# Designing a minibinder against a DUF7793 protein

The target is a DUF7793 domain-containing protein from Flavobacteriaceae.

Target sequence: MENNKKCNKAKFWLDQDILFCKFKKGQCTKKFREEFSEDYVKTISSLSGDSYFPLLVDLRALKAKQAFAVIQVIANNSELRSVILCKSFVVRSLYIRFVLLALGGIYDPIIPNKIYKNYNKAISYSLETNQFFNALS

Starting binder sequence: SEEAEKKEIKEARKEVKEIIKDYPKELREAFMKFLKDVMDFMVEHPKEAEKKEYEISAKAELFGINFNRALAILAPELQ

A model of the two together, with the target as the first chain:
Amino acid sequence: MENNKKCNKAKFWLDQDILFCKFKKGQCTKKFREEFSEDYVKTISSLSGDSYFPLLVDLRALKAKQAFAVIQVIANNSELRSVILCKSFVVRSLYIRFVLLALGGIYDPIIPNKIYKNYNKAISYSLETNQFFNALS
Amino acid sequence: SEEAEKKEIKEARKEVKEIIKDYPKELREAFMKFLKDVMDFMVEHPKEAEKKEYEISAKAELFGINFNRALAILAPELQ
């Protein structure tokens, strides 16, 4: 609890050099786009300090409507370009995963946006991303 | 469960209709047909759908690329 930060409907923490953002059951407000820029990005920056880490967004507690709304805001946010290495979204079903891939509105061409149903695959992708960047030193 | 999966699919289709409601009619129909084809396959062949997750995801990504290009051509004001 004390090492965790909360914004509106999400919990943030850093573990294994991965920034986790887990959304709780609930609804996003009309102001979520503004809240993300003003609160969430700053929370992520505070947790990362002077380093760059993968961001893993766990959306499994959200129903489809809220998951789609959250992904559209986060996946297209350009402020994250200077804060994180990549984005992974974890969704509750394969059907939701395929819908999101077909929508195509999740692509920021600079920072990768990956969509997983399998939480451990999102972890593996994040760890592989860290290994690549650590090897550049 | 099977009931939970069907409910999730129904909710996802409803939200997609809202997301694309202002798109050109032909594009809305193409998207909903793609979703129906995926849904029909997953319902009738659930084990095969899990085995072919990578193949289905590649088809979904290609559809999305083509769909977004068509949207840019047919409705540039929405870009």

Every structure and binding outcome here is a computed prediction, and none has been measured.

## Trial 1

Binder E15 rests against target K65 and F68, while binder Y54 grazes target K121. What follows from E to Y at position 15 and Y to E at position 54?

The variant is predicted to bind more tightly than the start and becomes the reference, the design that further mutations build on and are compared with. Y15 keeps the same partners, and E54 forms salt bridges with target R97 and K121. This charge pairing plausibly helps, though neither mutation is tested alone.

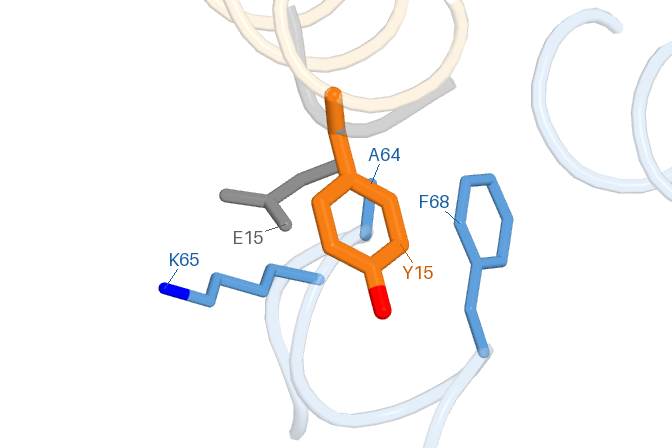
E to Y at position 15, with the old side chain gray, the new one orange, and target A64, K65 and F68 blue. These views use one predicted model apiece and draw its polar contacts as dashes; the text counts only contacts that most of the models share.

## Trial 2

Binder S57 hydrogen-bonds to target R97, and binder A60 lies against target F98. How do S to L at position 57 and A to M at position 60 fare?

The predicted loss is large. No reliable binding arrangement emerges, so the new contacts are unknown. Larger side chains on this face of helix 3 may crowd the target.

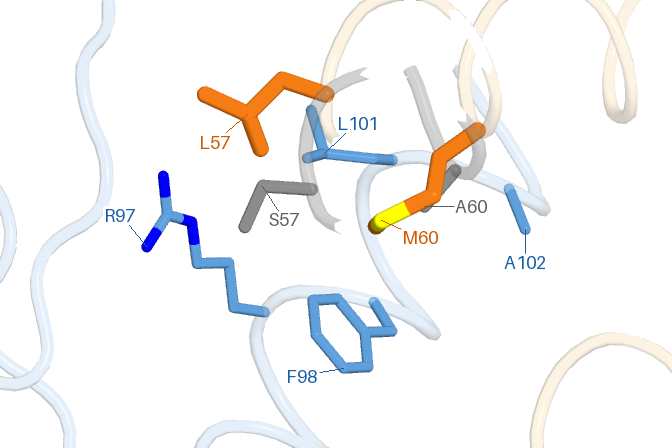
S to L at position 57 and A to M at position 60, with target R97, F98, L101 and A102.

## Trial 3

What does S to F at position 57 do alone, replacing the serine that hydrogen-bonds to target R97?

It is predicted to weaken binding. The ring reaches target L94, R97, F98 and L101, but the hydrogen bond goes, and binder A12 and F34 lose target Y95 and A102, respectively. The added bulk probably shifts how the binder sits.

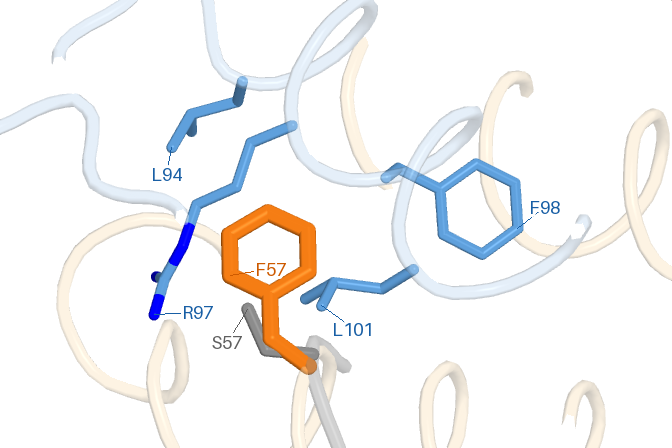
S to F at position 57, with target L94, R97, F98 and L101.

## Trial 4

Binder E61 brushes target L101, and binder N68 hydrogen-bonds to the backbone of target L103. What comes of E to D at position 61 with N to Y at position 68?

This is expected to be a weaker binder. D61 hydrogen-bonds to target Y107, while Y68 keeps the backbone bond and leans on target L103 and G104. Packing lost elsewhere, against target R92 and A102, may outweigh these additions.

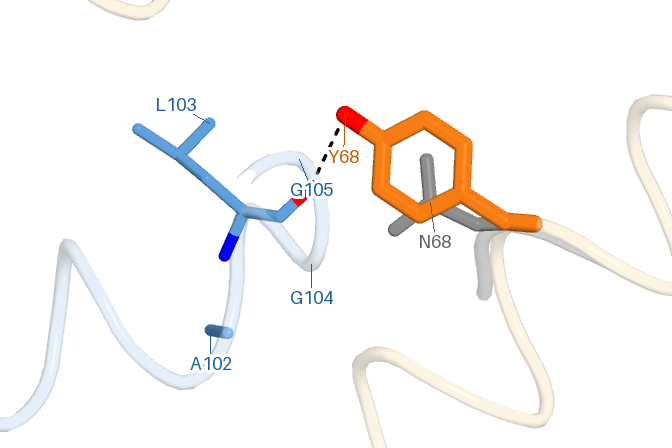
N to Y at position 68, with target A102, L103, G104 and G105.

## Trial 5

Binder I9 contacts target Y95, and binder F31 covers target A102 and L103. How does binding respond to I to Y at position 9 and F to K at position 31?

Predicted binding is about the same, and the reference stays. Y9 still meets target Y95, and K31 hydrogen-bonds to the backbone of target A102. That bond and new contacts elsewhere may offset the lost aromatic packing.

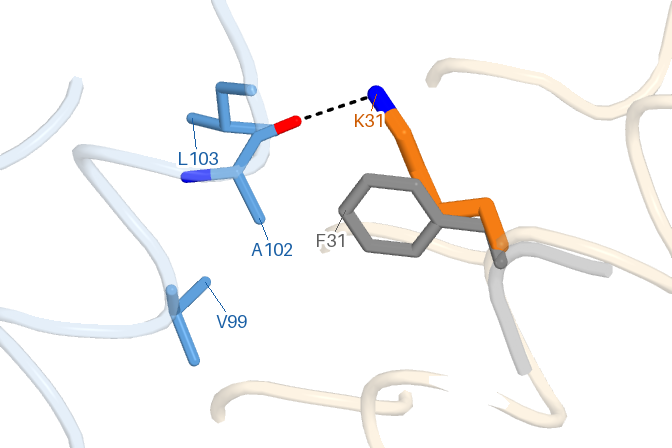
F to K at position 31, with target V99, A102 and L103.

## Trial 6

Binder E8 forms a salt bridge with target R92, and binder S57 a hydrogen bond with target R97. What happens with E to M at position 8 and S to W at position 57?

The pair is predicted to weaken binding. M8 touches target K63, A64, R92 and I96, and W57 spans target L94, R97, F98 and L101. Polar pairing is a likely cost: the original bonds disappear, as does binder E53's salt bridge to target R97.

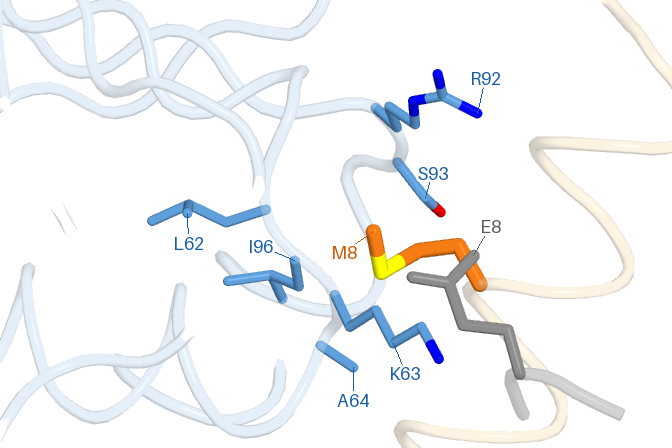
E to M at position 8, with target K63, A64, R92 and I96.

## Trial 7

Binder I56 sits against target F98, and binder F63 against target A102. What is the effect of I to L at position 56 with F to I at position 63?

The result is a predicted loss. L56 retains target F98, but I63 scarcely reaches target A102. The shorter reach at position 63 may be responsible, although that mutation is not isolated.

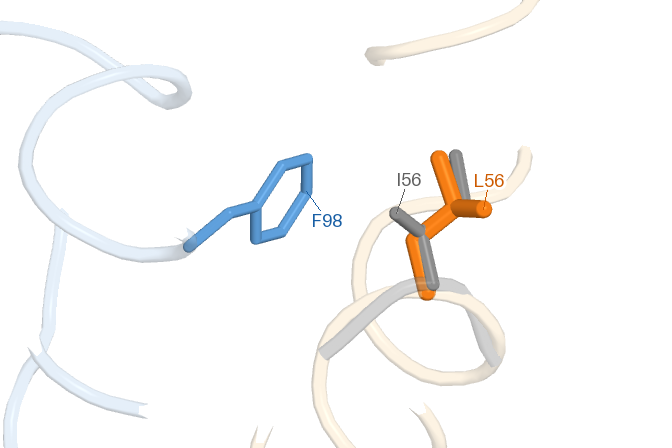
I to L at position 56, beside target F98.

## Trial 8

Binder E53 touches target L94 and F98 and forms a salt bridge with target R97, while binder A60 also meets F98. Where do E to Q at position 53 and A to S at position 60 lead?

The variant is predicted to bind more weakly. Both residues keep their packing partners, but Q53 offers target R97 only a neutral hydrogen bond. Losing the charge could matter, as could placing a hydroxyl against a hydrophobic surface.

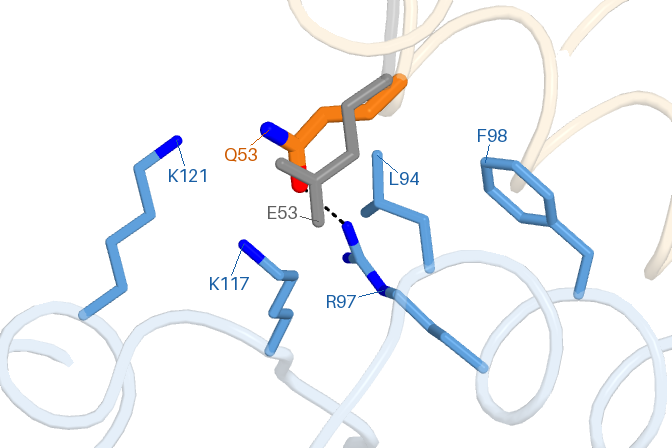
E to Q at position 53, with target L94, R97 and F98.

## Trial 9

Binder Y15 lies on target K65 and F68, and binder S57 hydrogen-bonds to target R97. What about Y to E at position 15 with S to A at position 57?

This is a predicted gain, and both mutations enter the reference. The restored E15 has the same partners, while A57 trades the hydrogen bond for contact with target F98. A methyl group may suit this close approach, and glutamate may complement target K65, but their contributions cannot be separated.

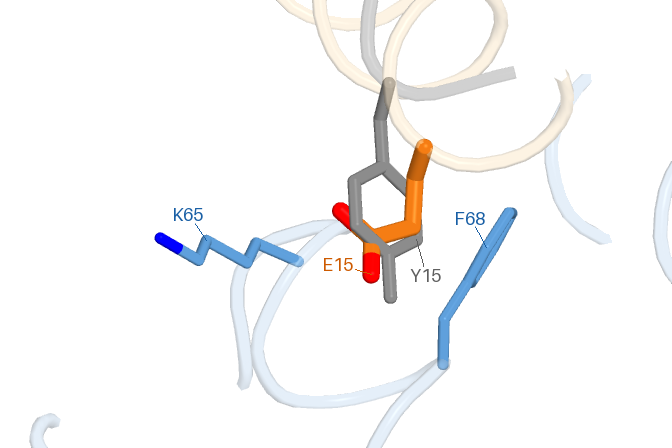
Y to E at position 15, with target K65 and F68.

## Trial 10

Binder F31 contacts target A102 and L103, and binder A57 contacts target F98. How do F to L at position 31 and A to L at position 57 turn out?

A much weaker binder is expected. L31 hardly reaches its partners, and although L57 touches target R97, F98 and L101, binder E54 loses its salt bridge to R97. Looser packing at position 31 and crowding at position 57 may both contribute.

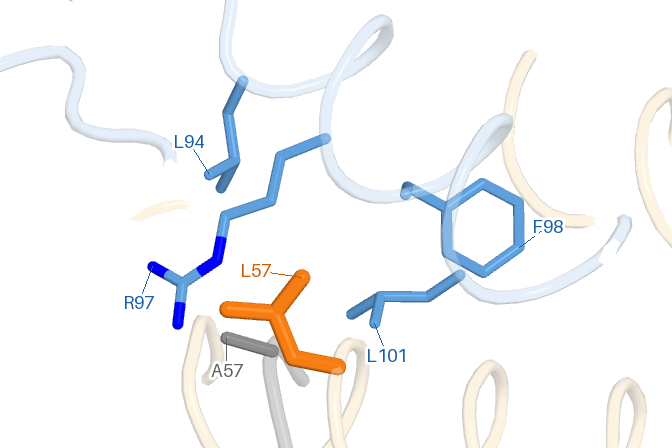
A to L at position 57, with target L94, R97, F98 and L101.

## Trial 11

Binder M39, on helix 2, only skims target Y95. What does M to D at position 39 do?

Little change in binding is predicted, so the reference keeps methionine. D39 rests against target Y95 and hydrogen-bonds to it, while binder M42 loses target L94. The new bond may merely repay the cost of drawing a charged group partly out of water.

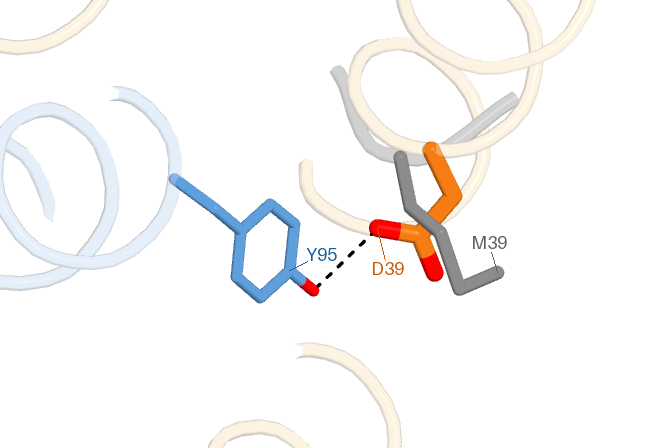
M to D at position 39, beside target Y95.

## Trial 12

Binder E50 makes glancing contact with target L94. What follows from E to F at position 50?

The variant is expected to bind about as well as the reference and is not kept. F50 finds no lasting contact with the target, which probably explains why its hydrophobic ring adds nothing.

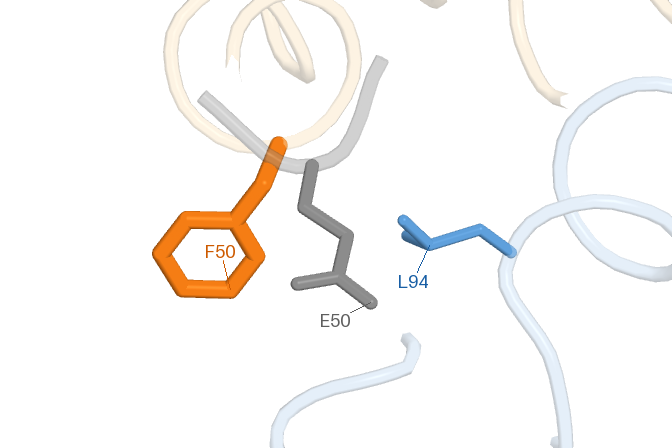
E to F at position 50, with target L94.

## Trial 13

Binder I9 leans on target Y95, and binder E61 just reaches target L101. How do I to F at position 9 and E to D at position 61 affect binding?

Predicted binding holds about level, and neither mutation is retained. F9 still contacts target Y95, and D61 remains marginal to target L101. Both positions seem tolerant of substitutions that preserve their chemical character.

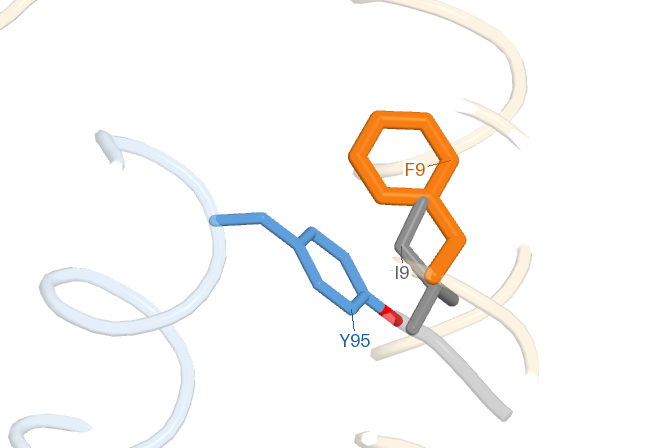
I to F at position 9, beside target Y95.

## Trial 14

Binder I19 meets target L103, and binder A57 meets target F98. What results from I to L at position 19 with A to T at position 57?

Together they are predicted to weaken binding. L19 keeps its partner, and T57 hydrogen-bonds to target R97, but binder E53 loses its salt bridge to that arginine. Threonine's branched side chain may disturb the neighboring fit.

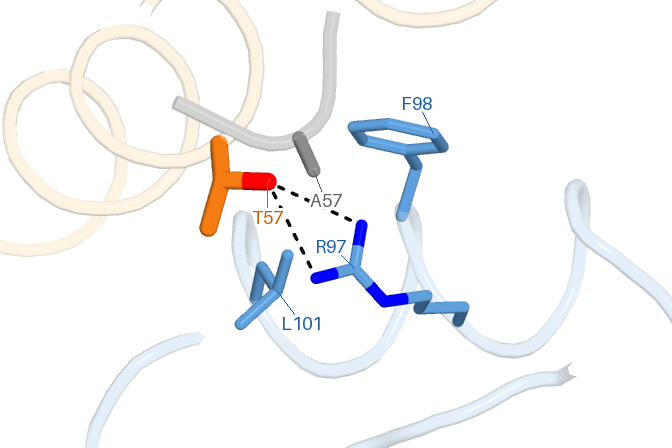
A to T at position 57, with target R97, F98 and L101.

## Trial 15

Binder E54 pairs with the charges of target R97 and K121, and binder A60 touches target F98. What happens with E to Y at position 54 and A to G at position 60?

The design is predicted to bind far more weakly. Y54 only grazes target K121, and G60 makes scant contact with target F98, L101 and A102. Lost salt bridges, thinner packing and glycine's tendency to destabilize helices are all plausible causes.

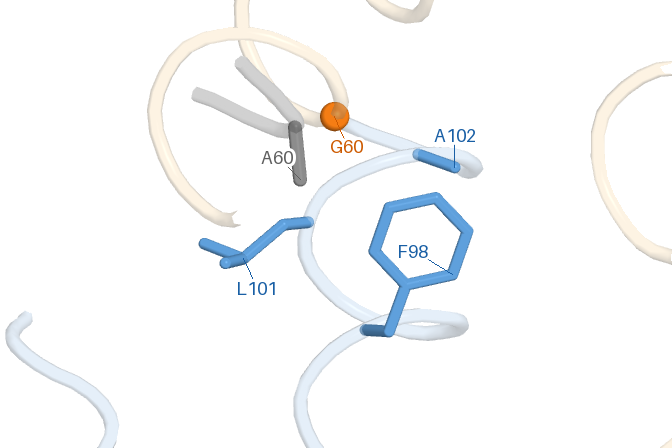
A to G at position 60, with target F98, L101 and A102.

## Trial 16

Binder Y23, in a loop, brushes target I106, while binder A60 rests on target F98. How do Y to I at position 23 and A to F at position 60 fare?

They bring a predicted loss. I23 has no consistent target contact. F60 touches target F98 and A102, but binder F34 loses A102, suggesting that the new ring displaces existing packing.

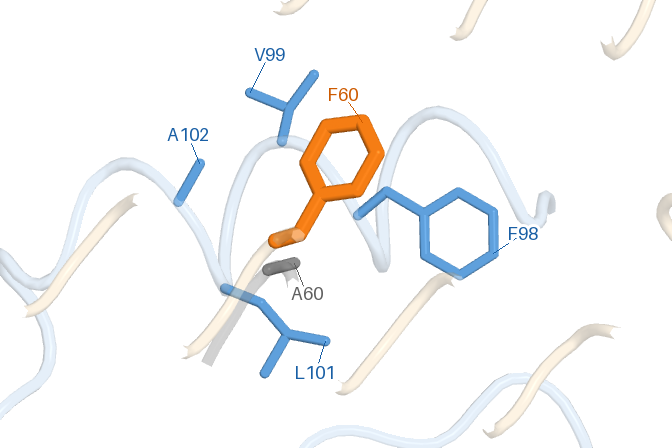
A to F at position 60, with target F98, V99, L101 and A102.

## Trial 17

Binder G64 lies at the fringe of target L101, A102 and G105. What is the effect of G to Y at position 64?

Binding is predicted to be essentially unchanged, and glycine stays. Y64 spreads over target A102, L103, G104 and Y107, while binder A60 shifts from target F98 to L101 and A102. The extra contacts alone do not explain this neutral outcome.

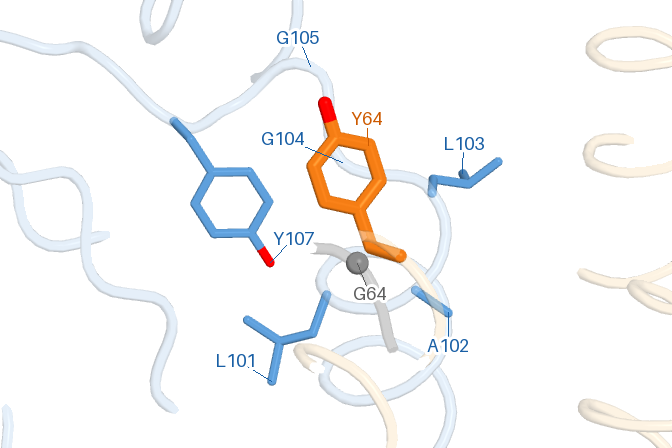
G to Y at position 64, with target A102, L103, G104 and Y107.

## Trial 18

Binder F31, on helix 2, sits against target A102 and L103. What comes of F to M at position 31?

This mutation is predicted to strengthen binding and joins the reference. M31 keeps the same partners, binder V16 now reaches target L103, and binder A60 reaches target L101. Flexible methionine may let the surrounding helices settle more closely than a rigid ring does.

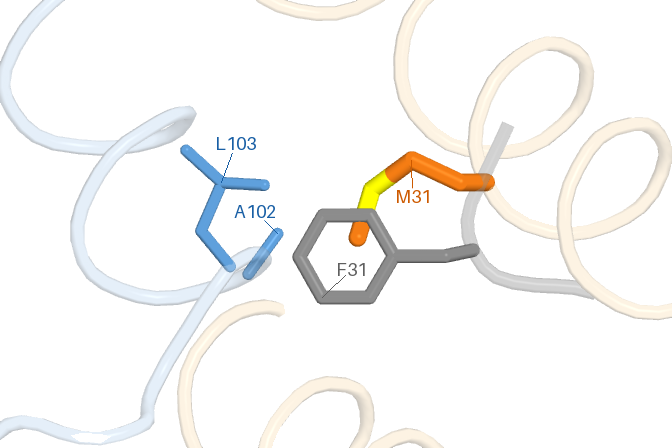
F to M at position 31, with target A102 and L103.

## Trial 19

Binder E11 lightly touches target K63, and binder A57 lies against target F98. Where do E to V at position 11 and A to L at position 57 lead?

The outcome is a large predicted loss. V11 meets target K65 and L57 meets target L94, R97, F98 and L101, but binder E8 loses target R92 and I96. Either mutation could shift the binder, though leucine at position 57 also accompanies large predicted losses in trials 2 and 10.

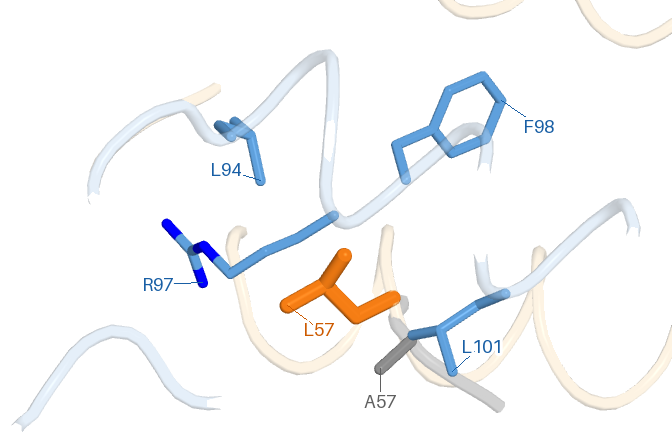
A to L at position 57, with target L94, R97, F98 and L101.

## The final design

The best design overall comes from trial 18 and is predicted to bind far more tightly than the start. It carries F to M at position 31, Y to E at position 54 and S to A at position 57.

Final binder sequence: SEEAEKKEIKEARKEVKEIIKDYPKELREAMMKFLKDVMDFMVEHPKEAEKKEEEIAAKAELFGINFNRALAILAPELQ

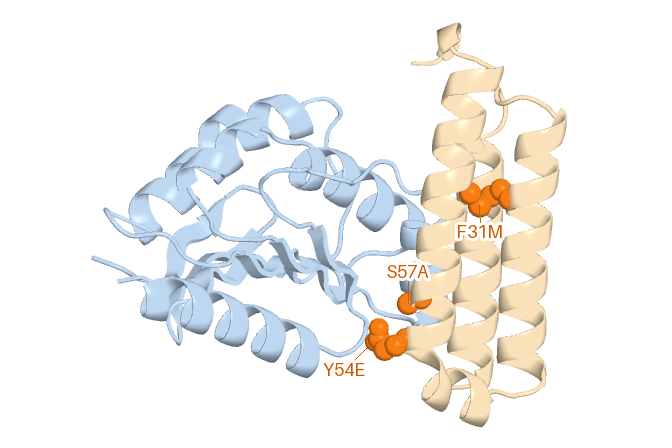
The whole final complex, with the target pale blue, the binder pale orange and the side chains that differ from the start as orange spheres.

## What this target wants from a binder

The predictions favor close hydrophobic packing along the target helix bearing L94, Y95, F98, A102 and L103. Binder I9, A12, V38, M39 and M42 gather around target Y95, and binder I56, A57 and A60 face target F98. Binder V16, I19, M31, F34 and F63 cover the patch formed by target A102 and L103, with methionine preferred to phenylalanine at position 31.

Around this core, the predictions favor acidic side chains opposite basic ones: binder E8 with target R92, binder E53 with target R97, and binder E54 with target R97 and K121. Every variant that removes one of these glutamates is predicted to bind more weakly, though each also carries a second mutation.

Alanine is favored at positions 57 and 60, and bulk there is the main thing to avoid. Phenylalanine at position 57 gives a predicted loss by itself, and leucine, tryptophan and threonine do so in combinations. At position 60, glycine, serine, methionine and phenylalanine all accompany predicted losses, always in paired mutations. Aromatic rings at positions 9, 50 and 64 bring no evident predicted gain, suggesting that a snug fit and matched charges matter more here than added contact.